# Antibody mutations against a Rho-binding antiterminator

The target was the Rho-binding antiterminator from Rhodonellum.

Target sequence: MTHSMKGKRKYIPINCGYYDRLEAWATTKKTCAITYKNGDSTELVSTKILDLKLLDGIEYLFGENGFLLRLDDLVSIDGIPLEMGNCTF

Starting antibody Fv, with heavy (H:) and light (L:) chains each numbered sequentially: VH: QVQLVQSGAEVKKPGASVKVSCKASGYTFTDYLGHWVRQAPGQRLEWMGWIDLDNGGKRYSQKFQDRVTITRDTSTTTAYMELSSLRSEDTAVYYCALSNGWLSPSAGDIWGQGTMVTVSS VL: DIVMTQSPDSLAVSLGERATINCKSSQSLYFSQLNKNILAWYQQKPGQPPNLLIYWASTRYSGVPDRFSGSGSGTDFTLTISSLQAEDVAVYYCHQSLYRYATFGGGTKVEIK

Predicted complex (target, then binder):
């Protein structure tokens, strides 16, 4: 059970433009190098993004082999760092 | 027992803005997501966006992203939706709703009474 | 965006008879971590806000009469009113909130024949 799934920490939505990148990566079925937080450590996985889902305001990434991550635990994908903050116009 | 009371009906001209308020009474305002949903006459319900009432994190529907601003004030337990650059197509009843994922993982189980916004020249 | 398609658009049913409303989503609504389908049904009577009837595809919300039931999984869902009452005249909407942009179905108007 990953700490991302337990949801005890309040979720902070990621930047909507970065979410657009995630959708593009999932659509093209690109194998991505995902760097993410796991407690105090930073970890790396290589996976396709199979799905993006949301439950009660918490956004999740689903990868291969049961990989599951809250989007606010991302650090970078293919060297592109996570962007935070609300979409403004 | 949470209750949502919305501000009164508004009549606006095209190009103006409207700000609808949604006052929550009775409880744990910050435990909820606040949703805004509208319904033009005779049309389906249309989701506009949500805000986490605790931390202010939010998402807007793609359709409204460039014109809507959703905010909240935790000290008055009030959520707000402001829609700018109004058009006649924005004539609708605007609803606020609260959702708690554990009890109601949908758009909301507690709804305001609705605010009619009419946009006409 | 996830398209939610309801059928029929309107339905006339005699009092005491069964009403069946279908909803299809363009993507699966199954969320494996809860083993639930994140599909809700709302009832909206004229001049009123929507009322939640069913969540997680088949779970009745508090206070909802037993005659309302939900079923289905994945992409195909059904709301059944087992014995239609006069107070059940309303528009019924399915709704998904599993994907980035929450969407409602087009609605099904239920009337007494």
């Amino acid at each position: 059970m990953t700490h991302s799934m337990k949801g005890k920490r309040k979720y902070i939505p990621i930047n909507c433009g970065y979410y657009d990148r995630l959708e593009a990566w999932a659509t093209t079925k690109k194998t991505c190098a995902i760097t993410y937080k796991n407690g105090d450590s930073t970890e790396l996985v290589s996976t396709k993004i199979l799905d993006l889902k949301l439950l009660d305001g918490i956004e999740y990434l689903f990868g291969e082999n049961g990989f599951l991550l809250r989007l606010d635990d991302l650090v970078s994908i293919d060297g592109i760092p996570l962007e935070m903050g609300n979409c403004t116009f | 027992q949470v209750q949502l009371v919305q501000s009164g009906a508004e009549v606006k001209k095209p190009g103006a803005s409207v700000k609808v308020s949604c006052k929550a009474s009775g409880y744990t305002f910050t435990d909820y997501l606040g949703h805004w949903v509208r319904q033009a006459p005779g049309q389906r319900l249309e989701w506009m966006g949500w805000i986490d009432l605790d931390n202010g994190g939010k998402r807007y529907s793609q359709k409204f992203q460039d014109r809507v601003t959703i905010t909240r004030d935790t000290s008055t337990t009030t959520a707000y939706m402001e829609l700018s650059s109004l058009r006649s197509e924005d004539t609708a009843v605007y609803y606020c709703a609260l959702s708690n994922g554990w009890l109601s993982p949908s758009a909301g189980d507690i709804w305001g009474q609705g605010t009619m916004v009419t946009v006409s020249s | 965006d996830i398209v939610m398609t309801q059928s029929p658009d309107s339905l006339a049913v005699s009092l005491g008879e069964r009403a069946t409303i279908n909803c299809k989503s363009s993507q699966s609504l199954y969320f494996s971590q809860l083993n639930k389908n994140i599909l809700a049904w709302y009832q909206q009577k004229p001049g009123q806000p929507p009322n939640l009837l069913i969540y997680w595809a088949s779970t009745r919300y508090s206070g909802v009469p037993d005659r309302f039931s939900g079923s289905g999984s994945g992409t195909d869902f059904t709301l059944t009113i087992s014995s239609l009452q006069a107070e059940d005249v309303a528009v019924y909407y399915c709704h998904q909130s599993l994907y980035r942009y929450a969407t409602f179905g087009g609605g099904t108007k239920v009337e007494i024949k």

All structures and binding outcomes described here were predicted by computer, not measured.

## The light-chain loops

The first design carried L:L98I in CDR-L3, where leucine packed on target Lys53 and shared a backbone hydrogen bond with target Leu54. Predicted affinity improved, and the mutation was kept. Isoleucine made the same contacts, so they did not explain the gain.

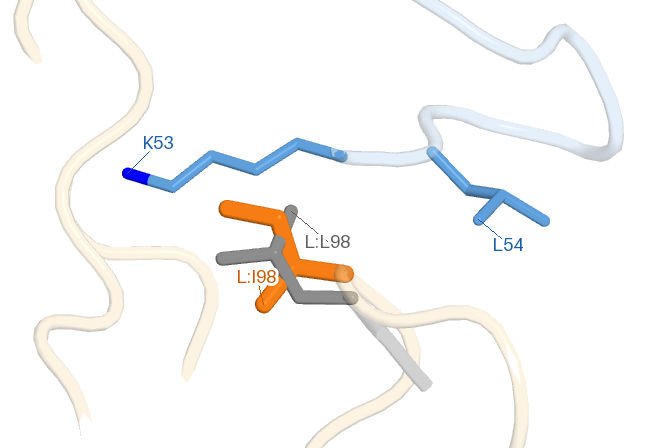
L:L98I beside target Lys53 and Leu54, with the old side chain gray, the new one orange and target residues blue. These views use one predicted model apiece and draw its polar contacts as dashes; the description keeps to bonds found in a majority of the models.

L:R100Y replaced a CDR-L3 arginine that formed salt bridges with target Asp20 and Glu23, packed on Tyr19 and hydrogen-bonded to the Cys16 backbone. Predicted binding fell far behind the best design so far. No reliable pose emerged, probably because neutral tyrosine could not pair with the acidic helix.

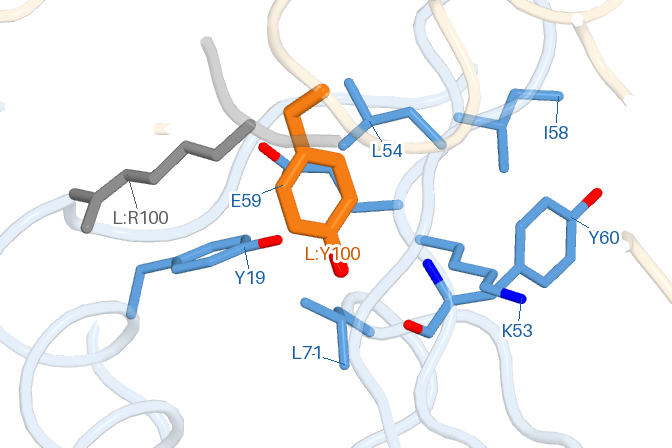
L:R100Y laid onto the earlier pose, near target Tyr19, Leu54 and Glu59.

In CDR-L1, L:Q33P changed a glutamine resting against target Leu68. The outcome was a predicted gain in binding, and the mutation was carried forward. Proline packed on target Phe62; its nonpolar ring may have suited this hydrophobic patch and stiffened the loop.

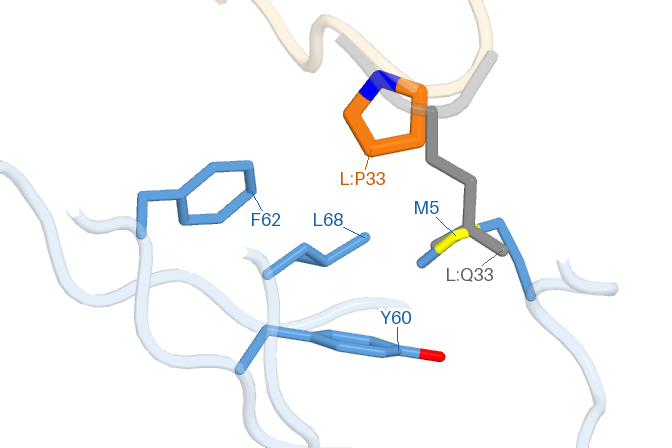
L:Q33P with target Tyr60, Phe62 and Leu68.

L:Y30F removed the hydroxyl from a CDR-L1 tyrosine whose backbone hydrogen-bonded to target Lys53. Computed binding held steady, so tyrosine stayed. Phenylalanine preserved the bond, as expected for a contact made by the main chain.

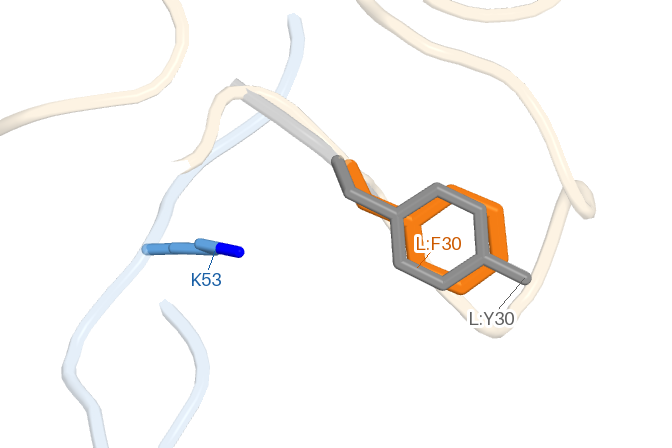
L:Y30F beside target Lys53.

## Around the target's loops and strands

H:D52Y altered a CDR-H2 aspartate that only grazed target Lys10 and Tyr11. The variant was predicted to bind more strongly and became the best design so far. Tyrosine packed on target Tyr11, Pro13 and Gly57 and hydrogen-bonded to that glycine's backbone, probably filling underused space. Nearby, H:Asp31 gained a salt bridge with target Lys10 and H:Lys58 packed on target Asn86, while H:Leu33 lost contact with target Asp56 and H:Trp50 with target Pro13.

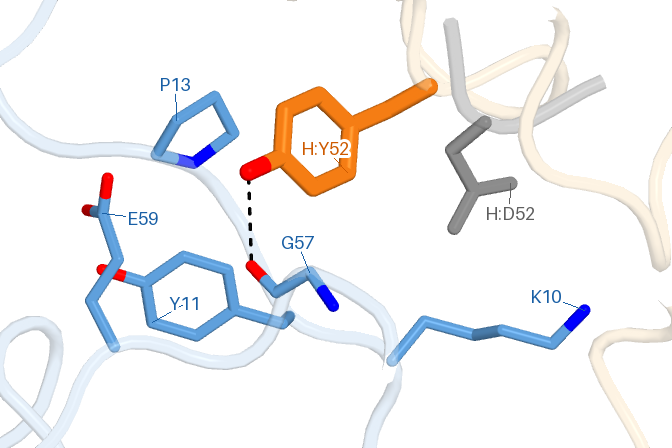
H:D52Y among target Lys10, Tyr11, Pro13 and Gly57.

L:I98Y revisited the residue that lay against target Lys53 and bonded, backbone to backbone, with Leu54. Predicted affinity worsened sharply. The complex could not be modelled with confidence, suggesting that a site which accepted leucine and isoleucine lacked room for tyrosine's ring.

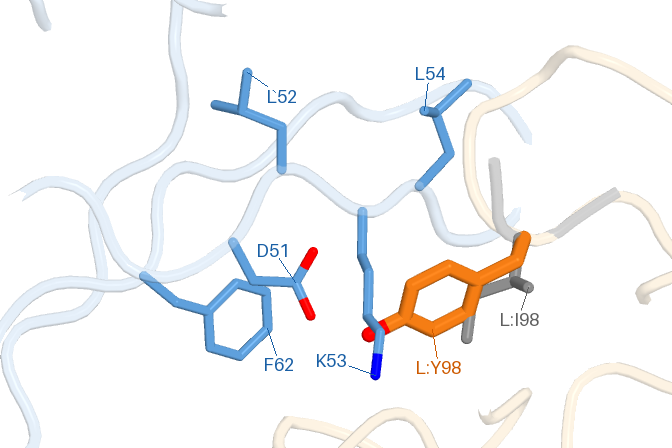
L:I98Y laid onto the earlier pose, near target Leu52, Lys53 and Leu54.

In CDR-H3, H:S104G trimmed a serine that brushed target Asp56. Modelled binding resembled that of the best design so far, and serine was retained. Glycine's contact was equally faint, so the side chain apparently contributed little.

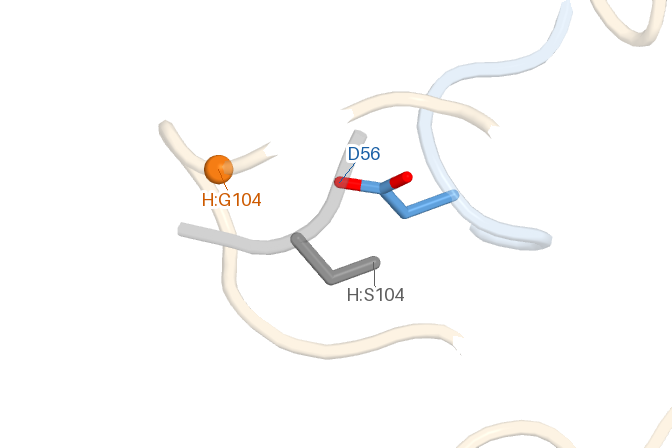
H:S104G near target Asp56.

L:F31I replaced the CDR-L1 phenylalanine nestled among target Lys53, Leu55, Tyr60 and Phe62. The result was a large predicted loss of binding. No dependable pose was found. Although hydrophobic, the smaller, branched isoleucine probably could not reproduce the flat ring's fit.

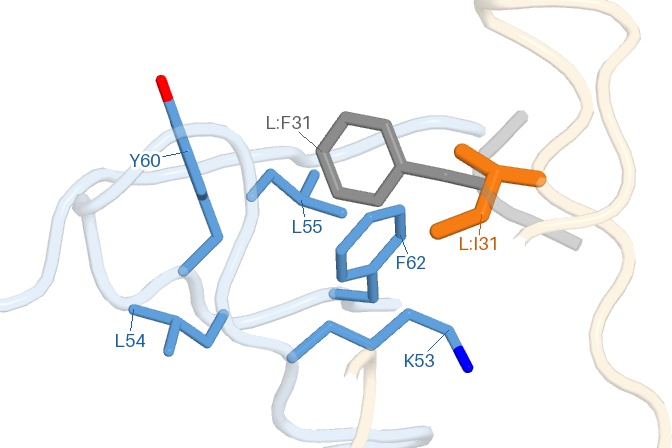
L:F31I among target Lys53, Leu55, Tyr60 and Phe62.

## The heavy-chain loops

H:G57R added a long, positive side chain in CDR-H2, where glycine lightly touched target Pro13 and Asn86. Computed binding was much worse. The variant's placement was uncertain; the position may have needed glycine's small size or backbone freedom.

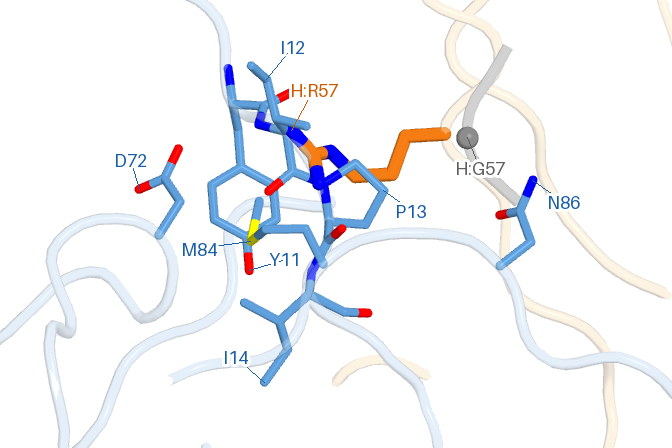
H:G57R laid onto the earlier pose, near target Pro13, Ile14 and Asn86.

H:G57E put a negative side chain on the same glycine, beside target Pro13 and Asn86. This variant was predicted to bind far less strongly than the best design so far. Glutamate packed on those residues and hydrogen-bonded to the backbones of target Asn86 and Cys87, and H:Trp102 reached target Lys10. However, H:Asn55 and L:Arg100 lost their hydrogen bonds to target Tyr11 and Cys16, respectively, and H:Lys58 left target Asn86. Since both charges fared badly, added bulk or lost flexibility was the likelier cause.

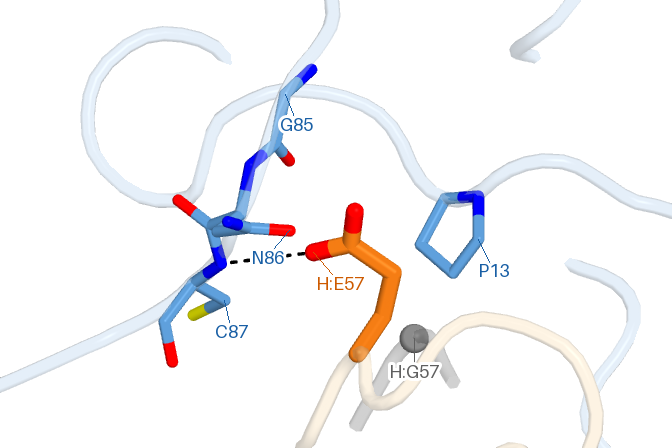
H:G57E with target Pro13, Asn86 and Cys87.

H:S106G changed a CDR-H3 serine whose backbone hydrogen-bonded to target Asp56. Predicted affinity was maintained, and the mutation was not adopted. Glycine made the same bond, which needed no side chain.

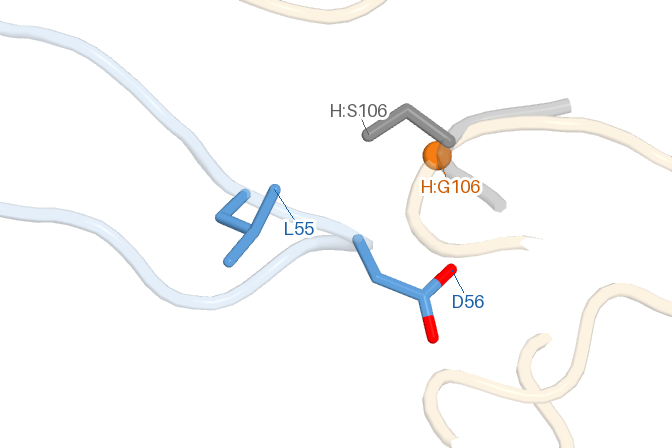
H:S106G beside target Leu55 and Asp56.

Also in CDR-H3, H:L103Y replaced a leucine in marginal contact with target Asp56. Modelled binding roughly matched the best design so far, which stayed unchanged. Tyrosine merely skimmed target Thr2, apparently finding little surface to pack against.

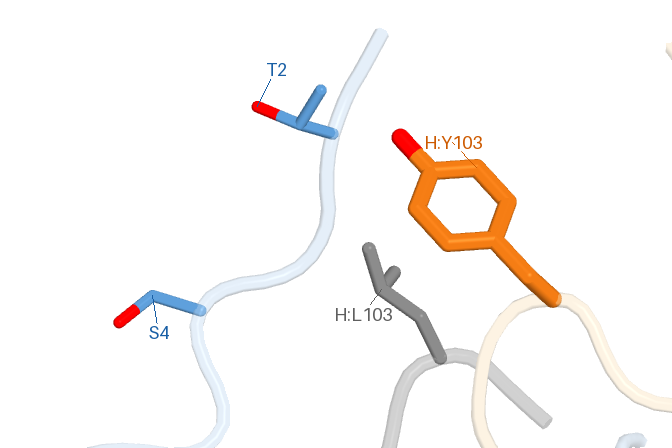
H:L103Y near target Thr2 and Ser4.

## Hydrophobic patches and the acidic helix

L:F31Y added a hydroxyl to the ring packed on target Lys53, Leu55, Tyr60 and Phe62. The outcome was a steep drop in predicted binding. No trustworthy pose emerged, perhaps because the hydroxyl crowded the site or was buried without a partner. Together with the isoleucine result, this suggested a close fit to phenylalanine.

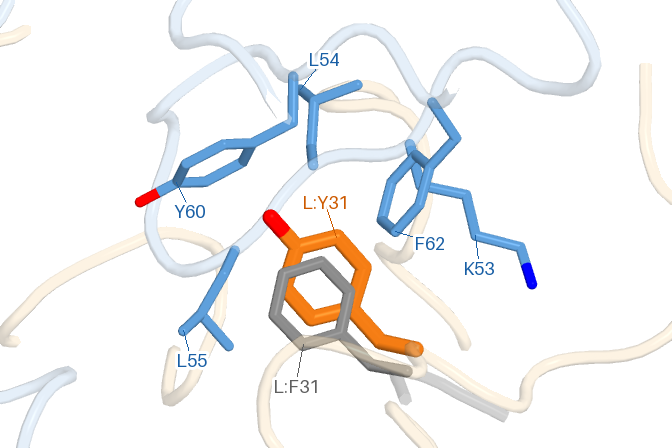
L:F31Y laid onto the earlier pose, among target Lys53, Leu55, Tyr60 and Phe62.

H:Y52E exchanged the tyrosine contacting target Tyr11, Pro13 and Gly57 for an acid. Computed binding worsened greatly. The pose became uncertain, probably because glutamate gave up the ring's packing and brought negative charge near target Glu59. The original, shorter aspartate had also ranked below tyrosine.

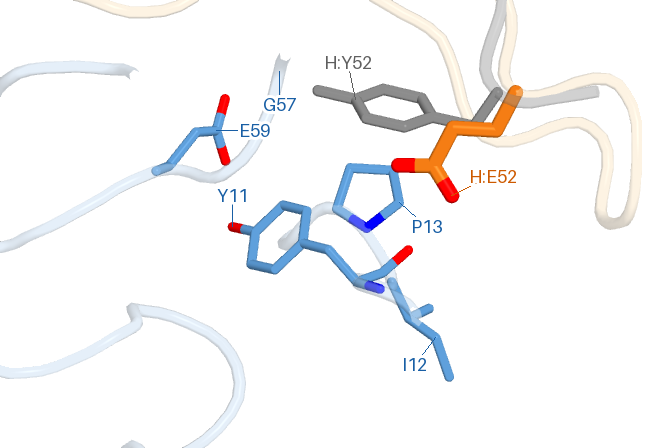
H:Y52E laid onto the earlier pose, near target Tyr11, Pro13, Gly57 and Glu59.

L:R100S shortened the arginine that engaged target Cys16, Tyr19, Asp20 and Glu23. The variant was expected to bind far more weakly than the best design so far. It could not be placed reliably. With neutral residues both large and small faring poorly, arginine's charge and reach probably mattered.

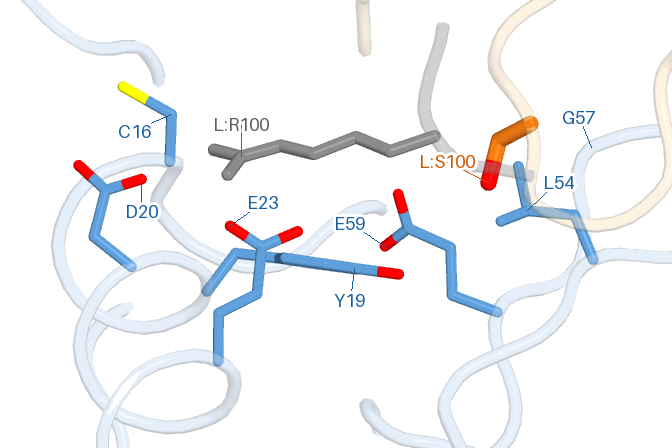
L:R100S laid onto the earlier pose, near target Cys16, Tyr19, Asp20 and Glu23.

L:Y99H replaced a CDR-L3 tyrosine lying against target Lys53. Predicted affinity was about the same, so tyrosine remained. Histidine only brushed target Glu23 and Leu54, and L:Ile38 lost its packing on target Leu55. The contacts did not explain why these losses cost so little.

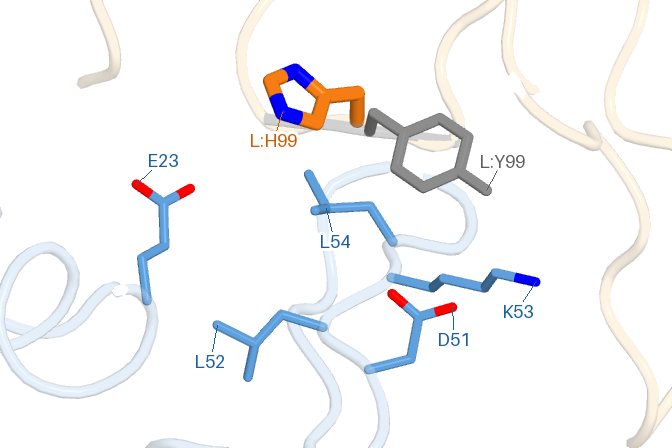
L:Y99H near target Glu23, Lys53 and Leu54.

L:I38Y enlarged the CDR-L1 isoleucine that packed on target Leu55. Modelled binding trailed the best design so far by a wide margin. No convincing pose resulted, possibly because tyrosine was too bulky for the space beside that leucine.

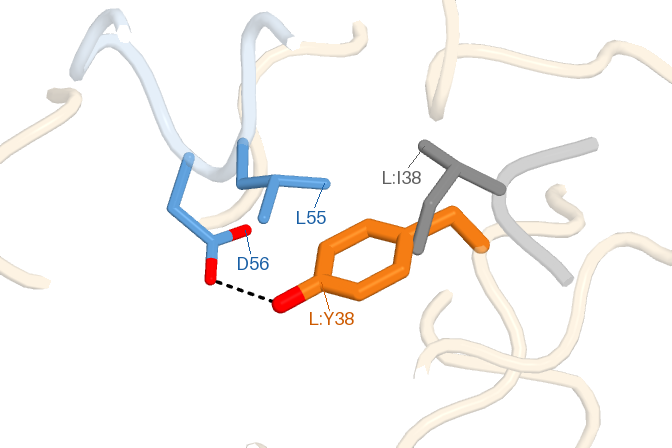
L:I38Y beside target Leu55 and Asp56.

## The assembled interface

The best design overall combined L:L98I, L:Q33P and H:D52Y. It was predicted to bind far better than the starting antibody, and its interface was modelled with confidence.

Final sequence: VH: QVQLVQSGAEVKKPGASVKVSCKASGYTFTDYLGHWVRQAPGQRLEWMGWIYLDNGGKRYSQKFQDRVTITRDTSTTTAYMELSSLRSEDTAVYYCALSNGWLSPSAGDIWGQGTMVTVSS VL: DIVMTQSPDSLAVSLGERATINCKSSQSLYFSPLNKNILAWYQQKPGQPPNLLIYWASTRYSGVPDRFSGSGSGTDFTLTISSLQAEDVAVYYCHQSIYRYATFGGGTKVEIK

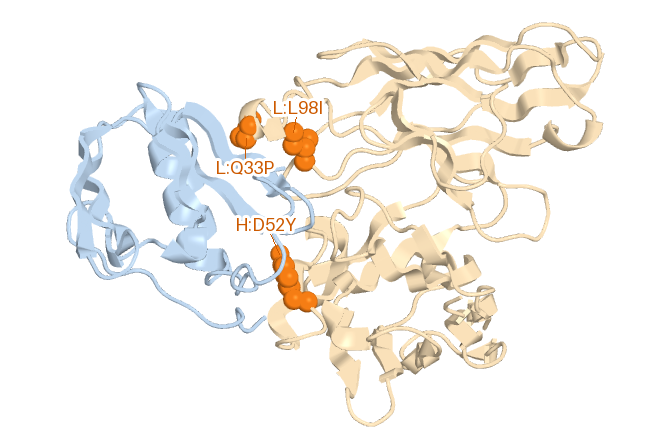
The final complex, with the target pale blue, the binder pale orange and side chains that differ from the start as orange spheres.

The predictions favored a closely fitted, nonpolar surface over the target's strands: phenylalanine at L:31 among target Lys53, Leu55, Tyr60 and Phe62, proline at L:33 against target Phe62 and Leu68, and isoleucine at L:38 and L:98, against target Leu55 and Lys53, respectively. They favored arginine at L:100, facing target Asp20 and Glu23. On the heavy chain, they favored tyrosine at H:52, over target Tyr11, Pro13 and Gly57, with glycine left at H:57.

The mutations tried at L:30, L:99, H:103, H:104 and H:106 made little predicted difference. The changes to avoid, according to the models, were neutralizing L:Arg100, reshaping L:Phe31 even by a hydroxyl, putting tyrosine at L:38 or L:98, placing an acid at H:52, and adding a long, charged side chain at H:57.